The starting design is a 71-residue helical minibinder, modelled against a DUF2218 domain-containing protein. Every structure here is predicted, and each verdict on binding comes from scoring the modelled interface, not from measurement.

The target's sequence is: MFARPADFCSRSSCSPPLIRVLFMLQSETQVDTPLAKSYLFKLCKHFARKIRVEFDETTGLAYFPYGTCHFTASATGLTFVLAASDDNQIEQLQQVIEHHLQLMRRAPDPALHWLP

The starting binder's sequence is: SRSYEEMLADPEFSAPGMPTLADMVDFQDDREEHDEFMRVLERSAAAGDERARRFLEENREMLAERRRELQ

Modelled complex:
């Protein structure tokens, strides 16, 4: 009867009001490369041996036990969006991505800047 | 980009959750890259690196098959 508007919506952004998204943090980075589709395929095929991954030519979604990674490939780069419940899990996903990118020896970006 | 020598020497690459030696093989694109990795791995094993030695011993057939598959 006494419904309250989303008390957790303290930011000016259009963040989702749904309760299930209140516990997810996000972080994003991009790697500039003309090989983004090739790298998306290698990463998704690799992770699919270990966890659930859904992907096509330009997008991918990997379901880690501690969060998710969304991949988007364009002609100019590969974008990673991480989602997890806390900062430690976000950092774990960041480390996984960064270290697997180091295995892309032809054109890795040596410095990633993760955005909140 | 980091060389295989740098990756194998970095204690962070030995940490849980990091790419394994098998993962490094999986990301190789051609025989030149594979052979570079094998030279570094064999040198590390000869120098007393037990992780490298065990990997070579336990994965001999997989490594040979992988080399045949690569261009």
């Amino acid at each position: 009867m006494f419904a309250r508007p989303a008390d957790f919506c303290s930011r000016s952004s259009c963040s989702p009001p749904l309760i299930r998204v209140l516990f997810m943090l996000q972080s994003e980075t991009q790697v500039d490369t003309p090989l983004a589709k090739s790298y998306l395929f290698k990463l998704c095929k690799h992770f699919a041996r270990k966890i659930r991954v859904e992907f096509d030519e330009t997008t991918g979604l990997a379901y880690f036990p501690y969060g998710t990674c969304h991949f988007t490939a364009s002609a100019t780069g590969l974008t990673f969006v991480l989602a997890a419940s806390d900062d430690n899990q976000i950092e774990q996903l960041q480390q996984v991505i960064e270290h697997h990118l180091q295995l892309m020896r032809r054109a890795p970006d040596p410095a990633l800047h993760w955005l909140p | 980009s980091r060389s295989y020598e740098e990756m194998l020497a970095d204690p962070e690459f030995s940490a849980p959750g990091m790419p394994t030696l098998a993962d490094m093989v999986d990301f190789q694109d051609d025989r030149e890259e594979h052979d570079e990795f094998m030279r570094v791995l064999e040198r590390s094993a000869a120098a007393g690196d037990e992780r490298a030695r065990r990997f070579l011993e336990e994965n001999r057939e997989m490594l040979a098959e992988r080399r045949r598959e690569l261009q």

The binder lays its second helix and nearby loops across a helical face of the target. Its Phe27 sits among the target's Leu43, His46, His100, Leu103 and Met104, while its Met7, Phe13, Met18 and Pro19 cover the target's surface from Gln95 to Leu103. Acidic binder side chains pair with the target's Lys42, Arg49, Lys50, Arg105 and Arg106. Each step makes substitutions in the baseline, the best binder design so far, and is compared with it.

What happens on changing phenylalanine 27 to glutamate?

The variant is expected to be a far weaker binder. In helix 2, Phe27 rests against the target's Leu43, Leu103, Met104 and neighboring histidines, but with glutamate the binder cannot be placed reliably. The likely cause is the cost of burying a charge in a largely nonpolar patch.

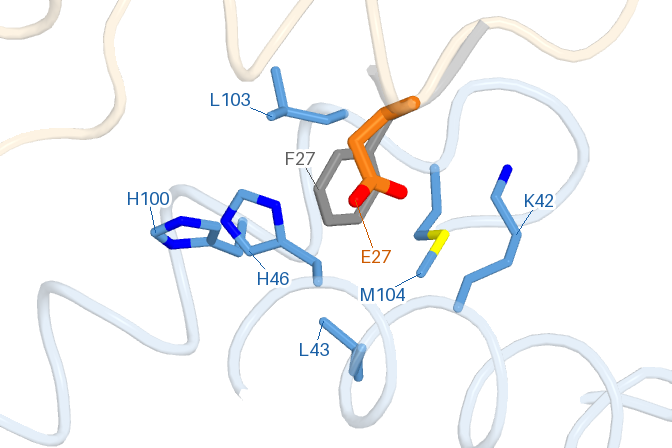
Phenylalanine 27 to glutamate is overlaid on the earlier pose near target Leu43, His46, Leu103 and Met104, with the old side chain gray, the new one orange and target residues blue. In every panel, a dashed line is a polar contact in that particular model; the discussion ignores those that don't recur across predictions.

How does methionine 24 to arginine fare?

This is predicted to weaken binding greatly. Met24, also in helix 2, only grazes the target's Leu103, yet the arginine variant yields no trustworthy complex. A positive charge may be unwelcome beside that leucine, on a face already rich in lysine and arginine.

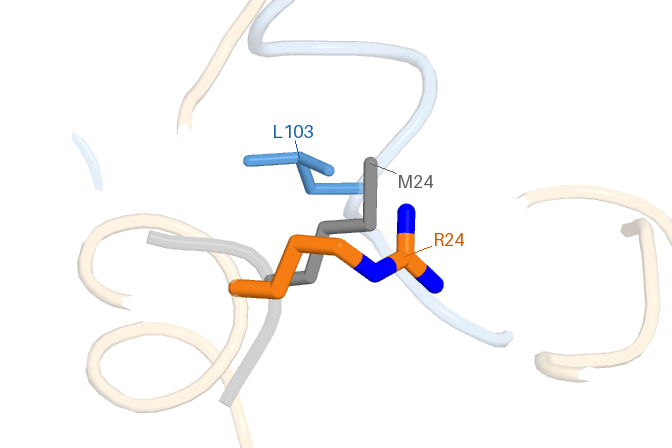
Methionine 24 to arginine is shown beside target Leu103.

What about phenylalanine 27 to methionine?

Predicted binding is about the same, so the baseline stays. Met27 keeps the backbone hydrogen bond to the target's Lys42 and still meets its His46, Leu103 and Met104, though no longer its Leu43 or His100. The binder's Met24 also settles against target Leu103. Alongside the glutamate result, this suggests that a flexible nonpolar chain can stand in for the ring.

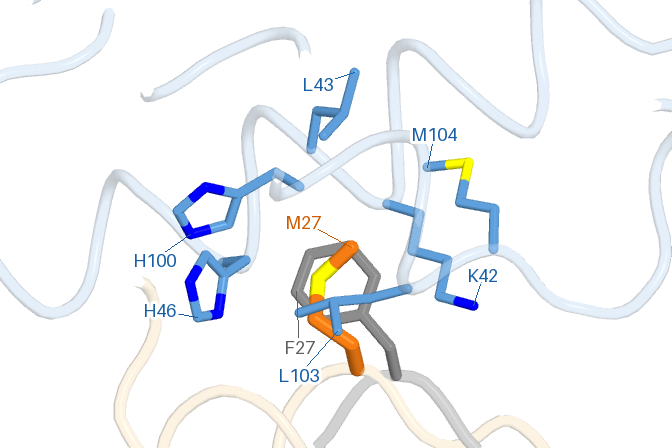
Phenylalanine 27 to methionine is shown among target Lys42, Leu43, His46, His100, Leu103 and Met104.

What comes of changing methionine 18 to glutamate?

Binding is expected to be essentially unchanged, and the substitution is not kept. In its loop, Met18 lies against the target's Gln95 and His99, whereas Glu18 finds no lasting partner. The binder shifts, and its Arg2 trades a hydrogen bond to target Arg105 for contacts with target Arg106, which may offset the loss.

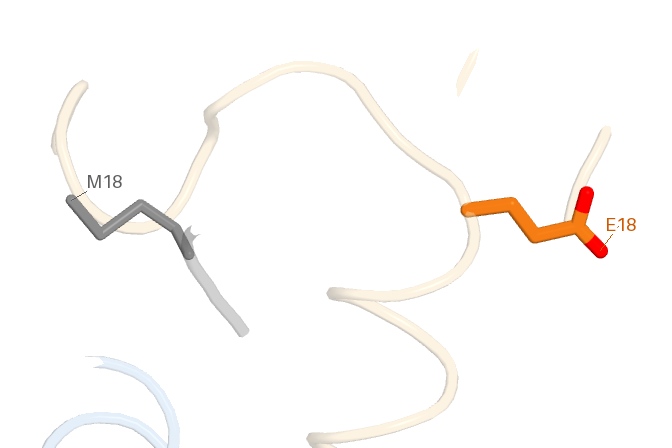
Methionine 18 to glutamate is shown with the old binder overlaid on the new pose and no target residue near enough to draw.

How does the design respond to aspartate 23 to tyrosine?

It is expected to be a weaker binder. From helix 2, Asp23 touches the target's His46 and forms a salt bridge with its Lys50. Tyrosine keeps the histidine contact and reaches target Leu103, but the added packing apparently does not repay the lost charge pair.

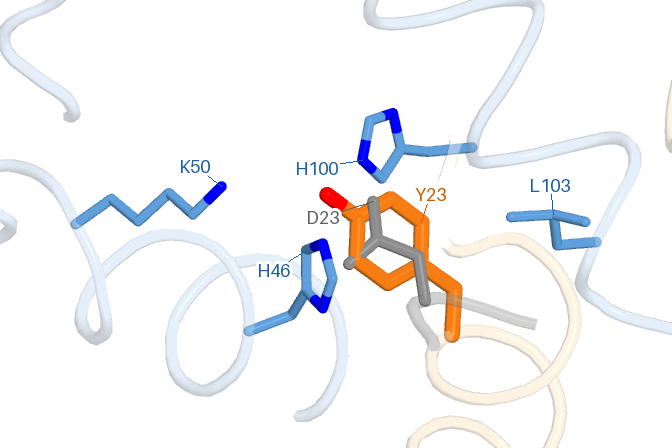
Aspartate 23 to tyrosine is shown with target His46, Lys50, His100 and Leu103.

What if glycine 17 to tyrosine is combined with phenylalanine 27 to isoleucine?

Together they are predicted to weaken binding. In the binder's loop, Tyr17 reaches the target's Ile51, Phe64, Pro65 and Tyr66. The binder shifts, however, and its Ile27 merely brushes target Lys42, leaving the patch that phenylalanine covered. A shorter, branched side chain may fit there poorly, although neither substitution is tested alone.

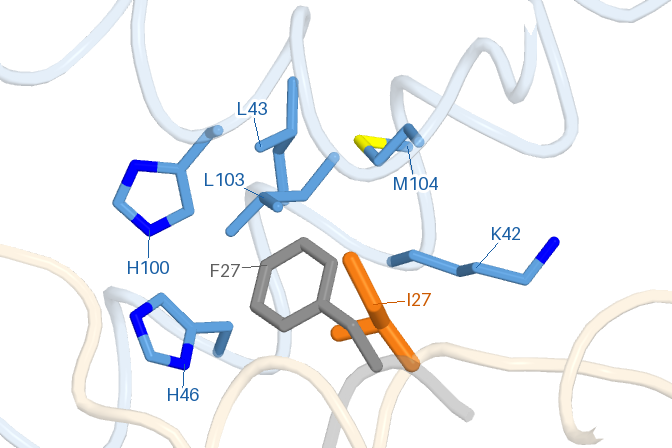
Phenylalanine 27 to isoleucine is shown with target Lys42, Leu43, His46, Leu103 and Met104.

What does aspartate 29 to glutamate do?

It is predicted to strengthen binding, and this variant becomes the baseline. In the loop after helix 2, Asp29 pairs with the target's Lys42 and Arg106, while Glu29 pairs only with the lysine. The binder's Asp23 gains a salt bridge to target Arg49, so the benefit may be indirect.

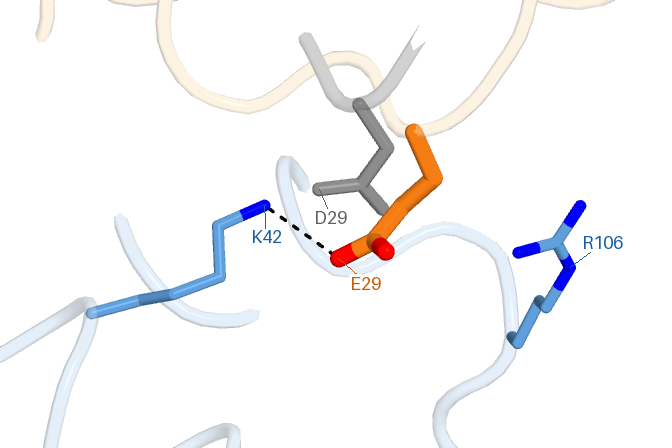
Aspartate 29 to glutamate is shown with target Lys42 and Arg106.

And next door, aspartate 30 to glutamate?

A far weaker binder is expected. The loop residue Asp30 forms a salt bridge with the target's Arg106, and with glutamate no dependable binding arrangement emerges. The charge is the same, which suggests that side-chain length, or the loop shape aspartate supports, matters here.

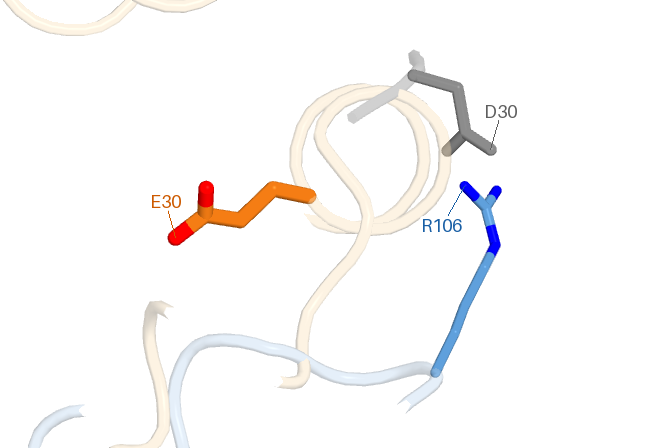
Aspartate 30 to glutamate is overlaid on the earlier pose beside target Arg106.

What follows from glutamate 12 to serine together with serine 44 to arginine?

The result is expected to be a stronger binder, and both substitutions join the baseline. In the loop after helix 1, Ser12 keeps glutamate's hydrogen bond to the target's His99 without pressing against it. Binder position 44, in helix 3, has no consistent target contact before or after, and the binder's Glu33 loses its salt bridge to target Arg105. These contacts do not explain the gain, and neither substitution can be credited alone.

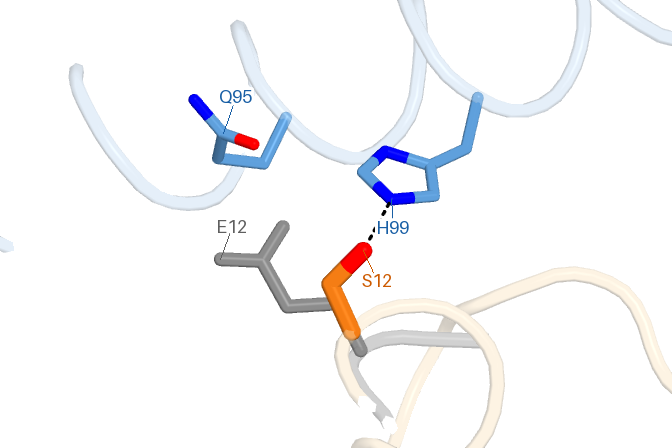
Glutamate 12 to serine is shown with target Gln95 and His99.

What is the effect of serine 1 to glycine?

Predicted binding holds level, and Ser1 stays. At the start of the binder chain, serine hydrogen-bonds to the backbone of the target's Arg105, while glycine makes a backbone-to-backbone bond with target Ala107. The exchange appears to be an even one.

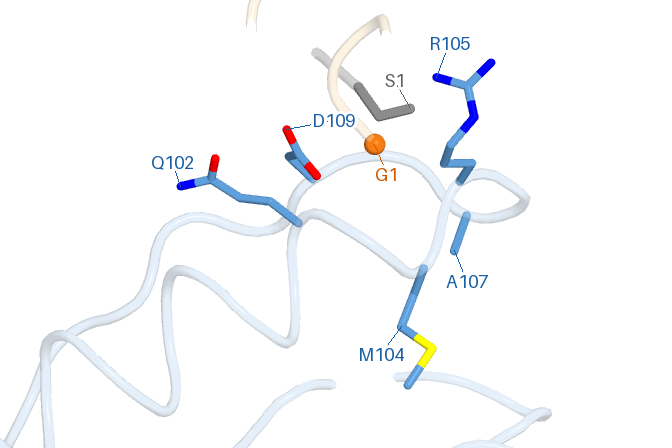
Serine 1 to glycine is shown near target Arg105, Ala107 and Asp109.

How does phenylalanine 13 to tryptophan turn out?

The variant is expected to bind about as well as the baseline, which keeps Phe13. Either ring lies against the target's His99 and Gln102, and tryptophan also reaches its Leu103. The binder's Glu33 regains its salt bridge to target Arg105 as well. This loop position seems to have room for a larger ring, but extra contacts need not bring a predicted gain.

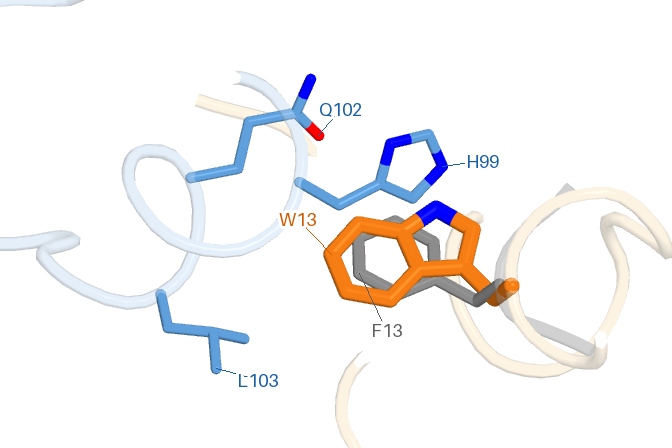
Phenylalanine 13 to tryptophan is shown with target His99, Gln102 and Leu103.

What happens with glutamate 29 to aspartate, which restores the original residue?

This step is predicted to strengthen binding and sets the new baseline. Both acids pair with the target's Lys42, and the binder's Met7 loses contact with target Leu103, so the contacts offer no clear reason. The opposite substitution was favored before the binder had Ser12 and Arg44. The preference may depend on that background, or reflect variability in the predictions.

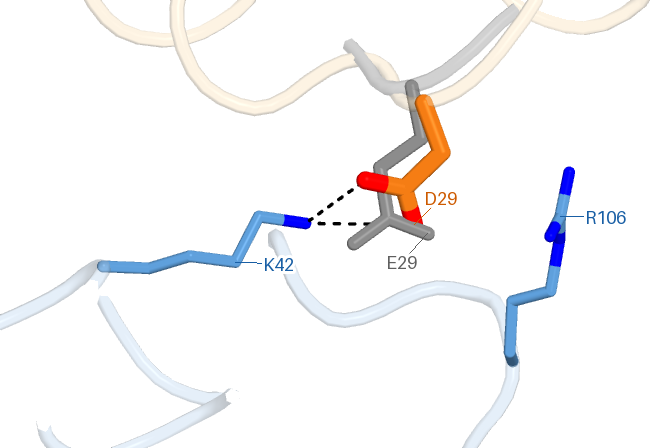
Glutamate 29 to aspartate is shown with target Lys42 and Arg106.

What about glutamate 33 to aspartate?

Binding is predicted to weaken sharply. From helix 3, Asp33 still touches the target's Arg105 and even adds a salt bridge to it. Elsewhere, though, the binder's Ser12 and Phe13 lose contacts with target His99, and its Met7 moves from target Gln102 to Leu103. The shorter acid may gain its charge pair by tugging the rest of the interface out of place.

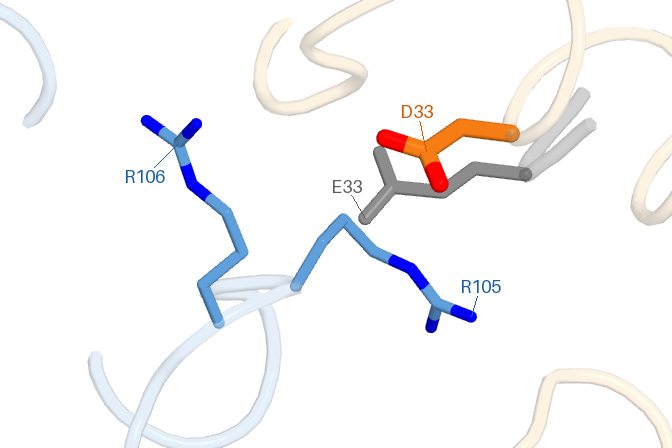
Glutamate 33 to aspartate is shown with target Arg105 and Arg106.

How do serine 1 to proline and methionine 18 to glutamate fare together?

They are expected to give a much weaker binder. Pro1 rests on the target's Arg105 without serine's hydrogen bond. Glu18 hydrogen-bonds to target His99 but gives up methionine's contacts with target Gln95 and Val96, and the binder's Ser12 loses its own bond to that histidine. Glu18 alone made little difference in the starting design, so the cause could be the proline, the combination or the changed baseline.

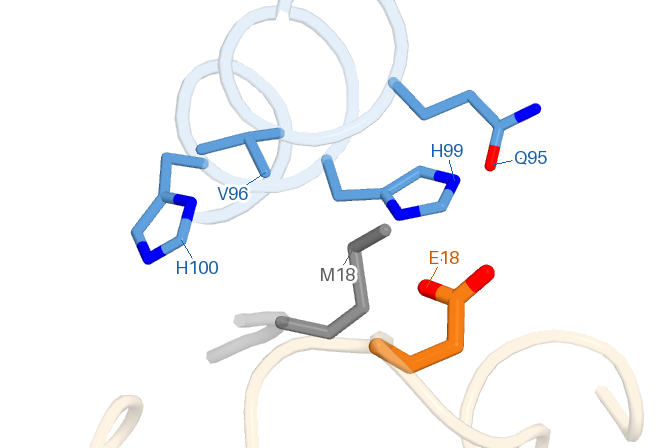
Methionine 18 to glutamate is shown with target Gln95, Val96, His99 and His100.

What results from pairing serine 1 to glycine with aspartate 23 to glutamate?

The pair is predicted to weaken binding greatly. The binder shifts, its Gly1 only skims the target's Arg105 and Arg106, and its Glu23 meets target His99 in place of His46, Arg49 and Lys50. Since Gly1 alone was tolerated on an earlier baseline, the lost salt bridges are the likelier cause, though Glu23 is not tested separately.

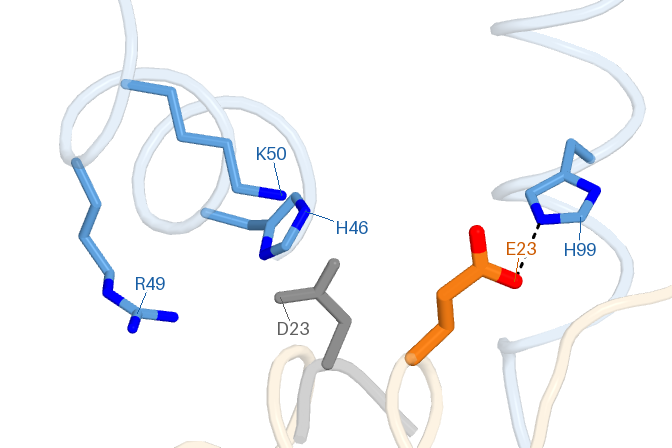
Aspartate 23 to glutamate is shown with target His46, Arg49, Lys50 and His99.

What does arginine 2 to phenylalanine do?

This variant is expected to be a far weaker binder, and the baseline stands. In the binder's opening loop, Arg2 hydrogen-bonds to the target's Gln102 and, through its backbone, to target Arg105. Phe2 lies against target Leu103 and Arg105 with neither bond, and the binder's Asp23 loses its salt bridge to target Arg49. Nonpolar packing seems a poor replacement for these polar links.

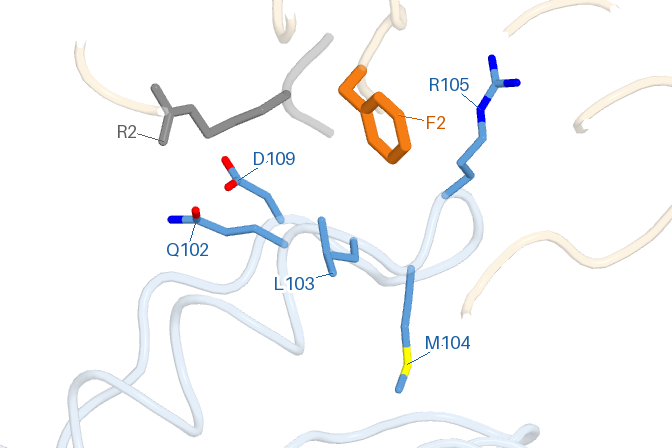
Arginine 2 to phenylalanine is shown near target Gln102, Leu103 and Arg105.

The best design overall is the baseline reached when Asp29 is restored: SRSYEEMLADPSFSAPGMPTLADMVDFQDDREEHDEFMRVLERRAAAGDERARRFLEENREMLAERRRELQ

It differs from the start only by glutamate 12 to serine and serine 44 to arginine. Its interface is modelled with confidence, and it is expected to be a far stronger binder than the starting design.

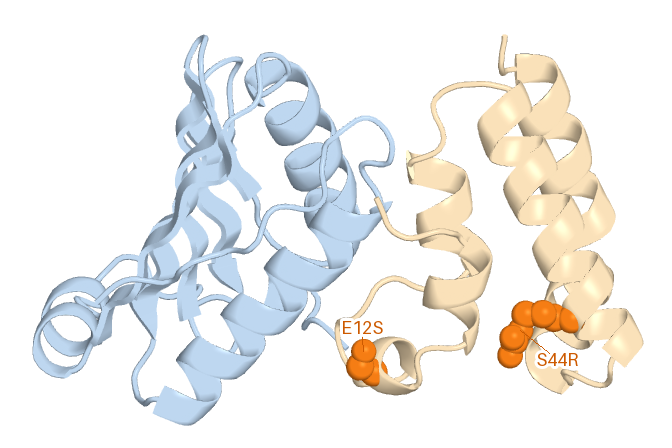
The final complex is shown with the target pale blue, the binder pale orange and the side chains that differ from the start, Ser12 and Arg44, as orange spheres.

What, then, does this target want from a binder?

The predictions favor a nonpolar center bordered by well-placed acids. At binder position 27, phenylalanine or methionine suits the patch around the target's His46, Leu103 and Met104. Aspartate is favored at binder position 23, facing target Arg49 and Lys50, and at position 30, facing target Arg106. Glutamate is favored at position 33, beside target Arg105. Either acid at position 29 reaches target Lys42, with aspartate preferred in the final background.

Around the target's His99 and Gln102, the favored binder has hydrogen bonds from Arg2 and Ser12, an aromatic ring at position 13 and packing from Met18, though Ser12 is supported only in company with Arg44. The predictions argue against glutamate at binder position 27, arginine at 24, tyrosine at 23 and phenylalanine at 2. They also warn against treating aspartate and glutamate as interchangeable, since at positions 30 and 33 a single carbon's difference in length greatly weakens predicted binding.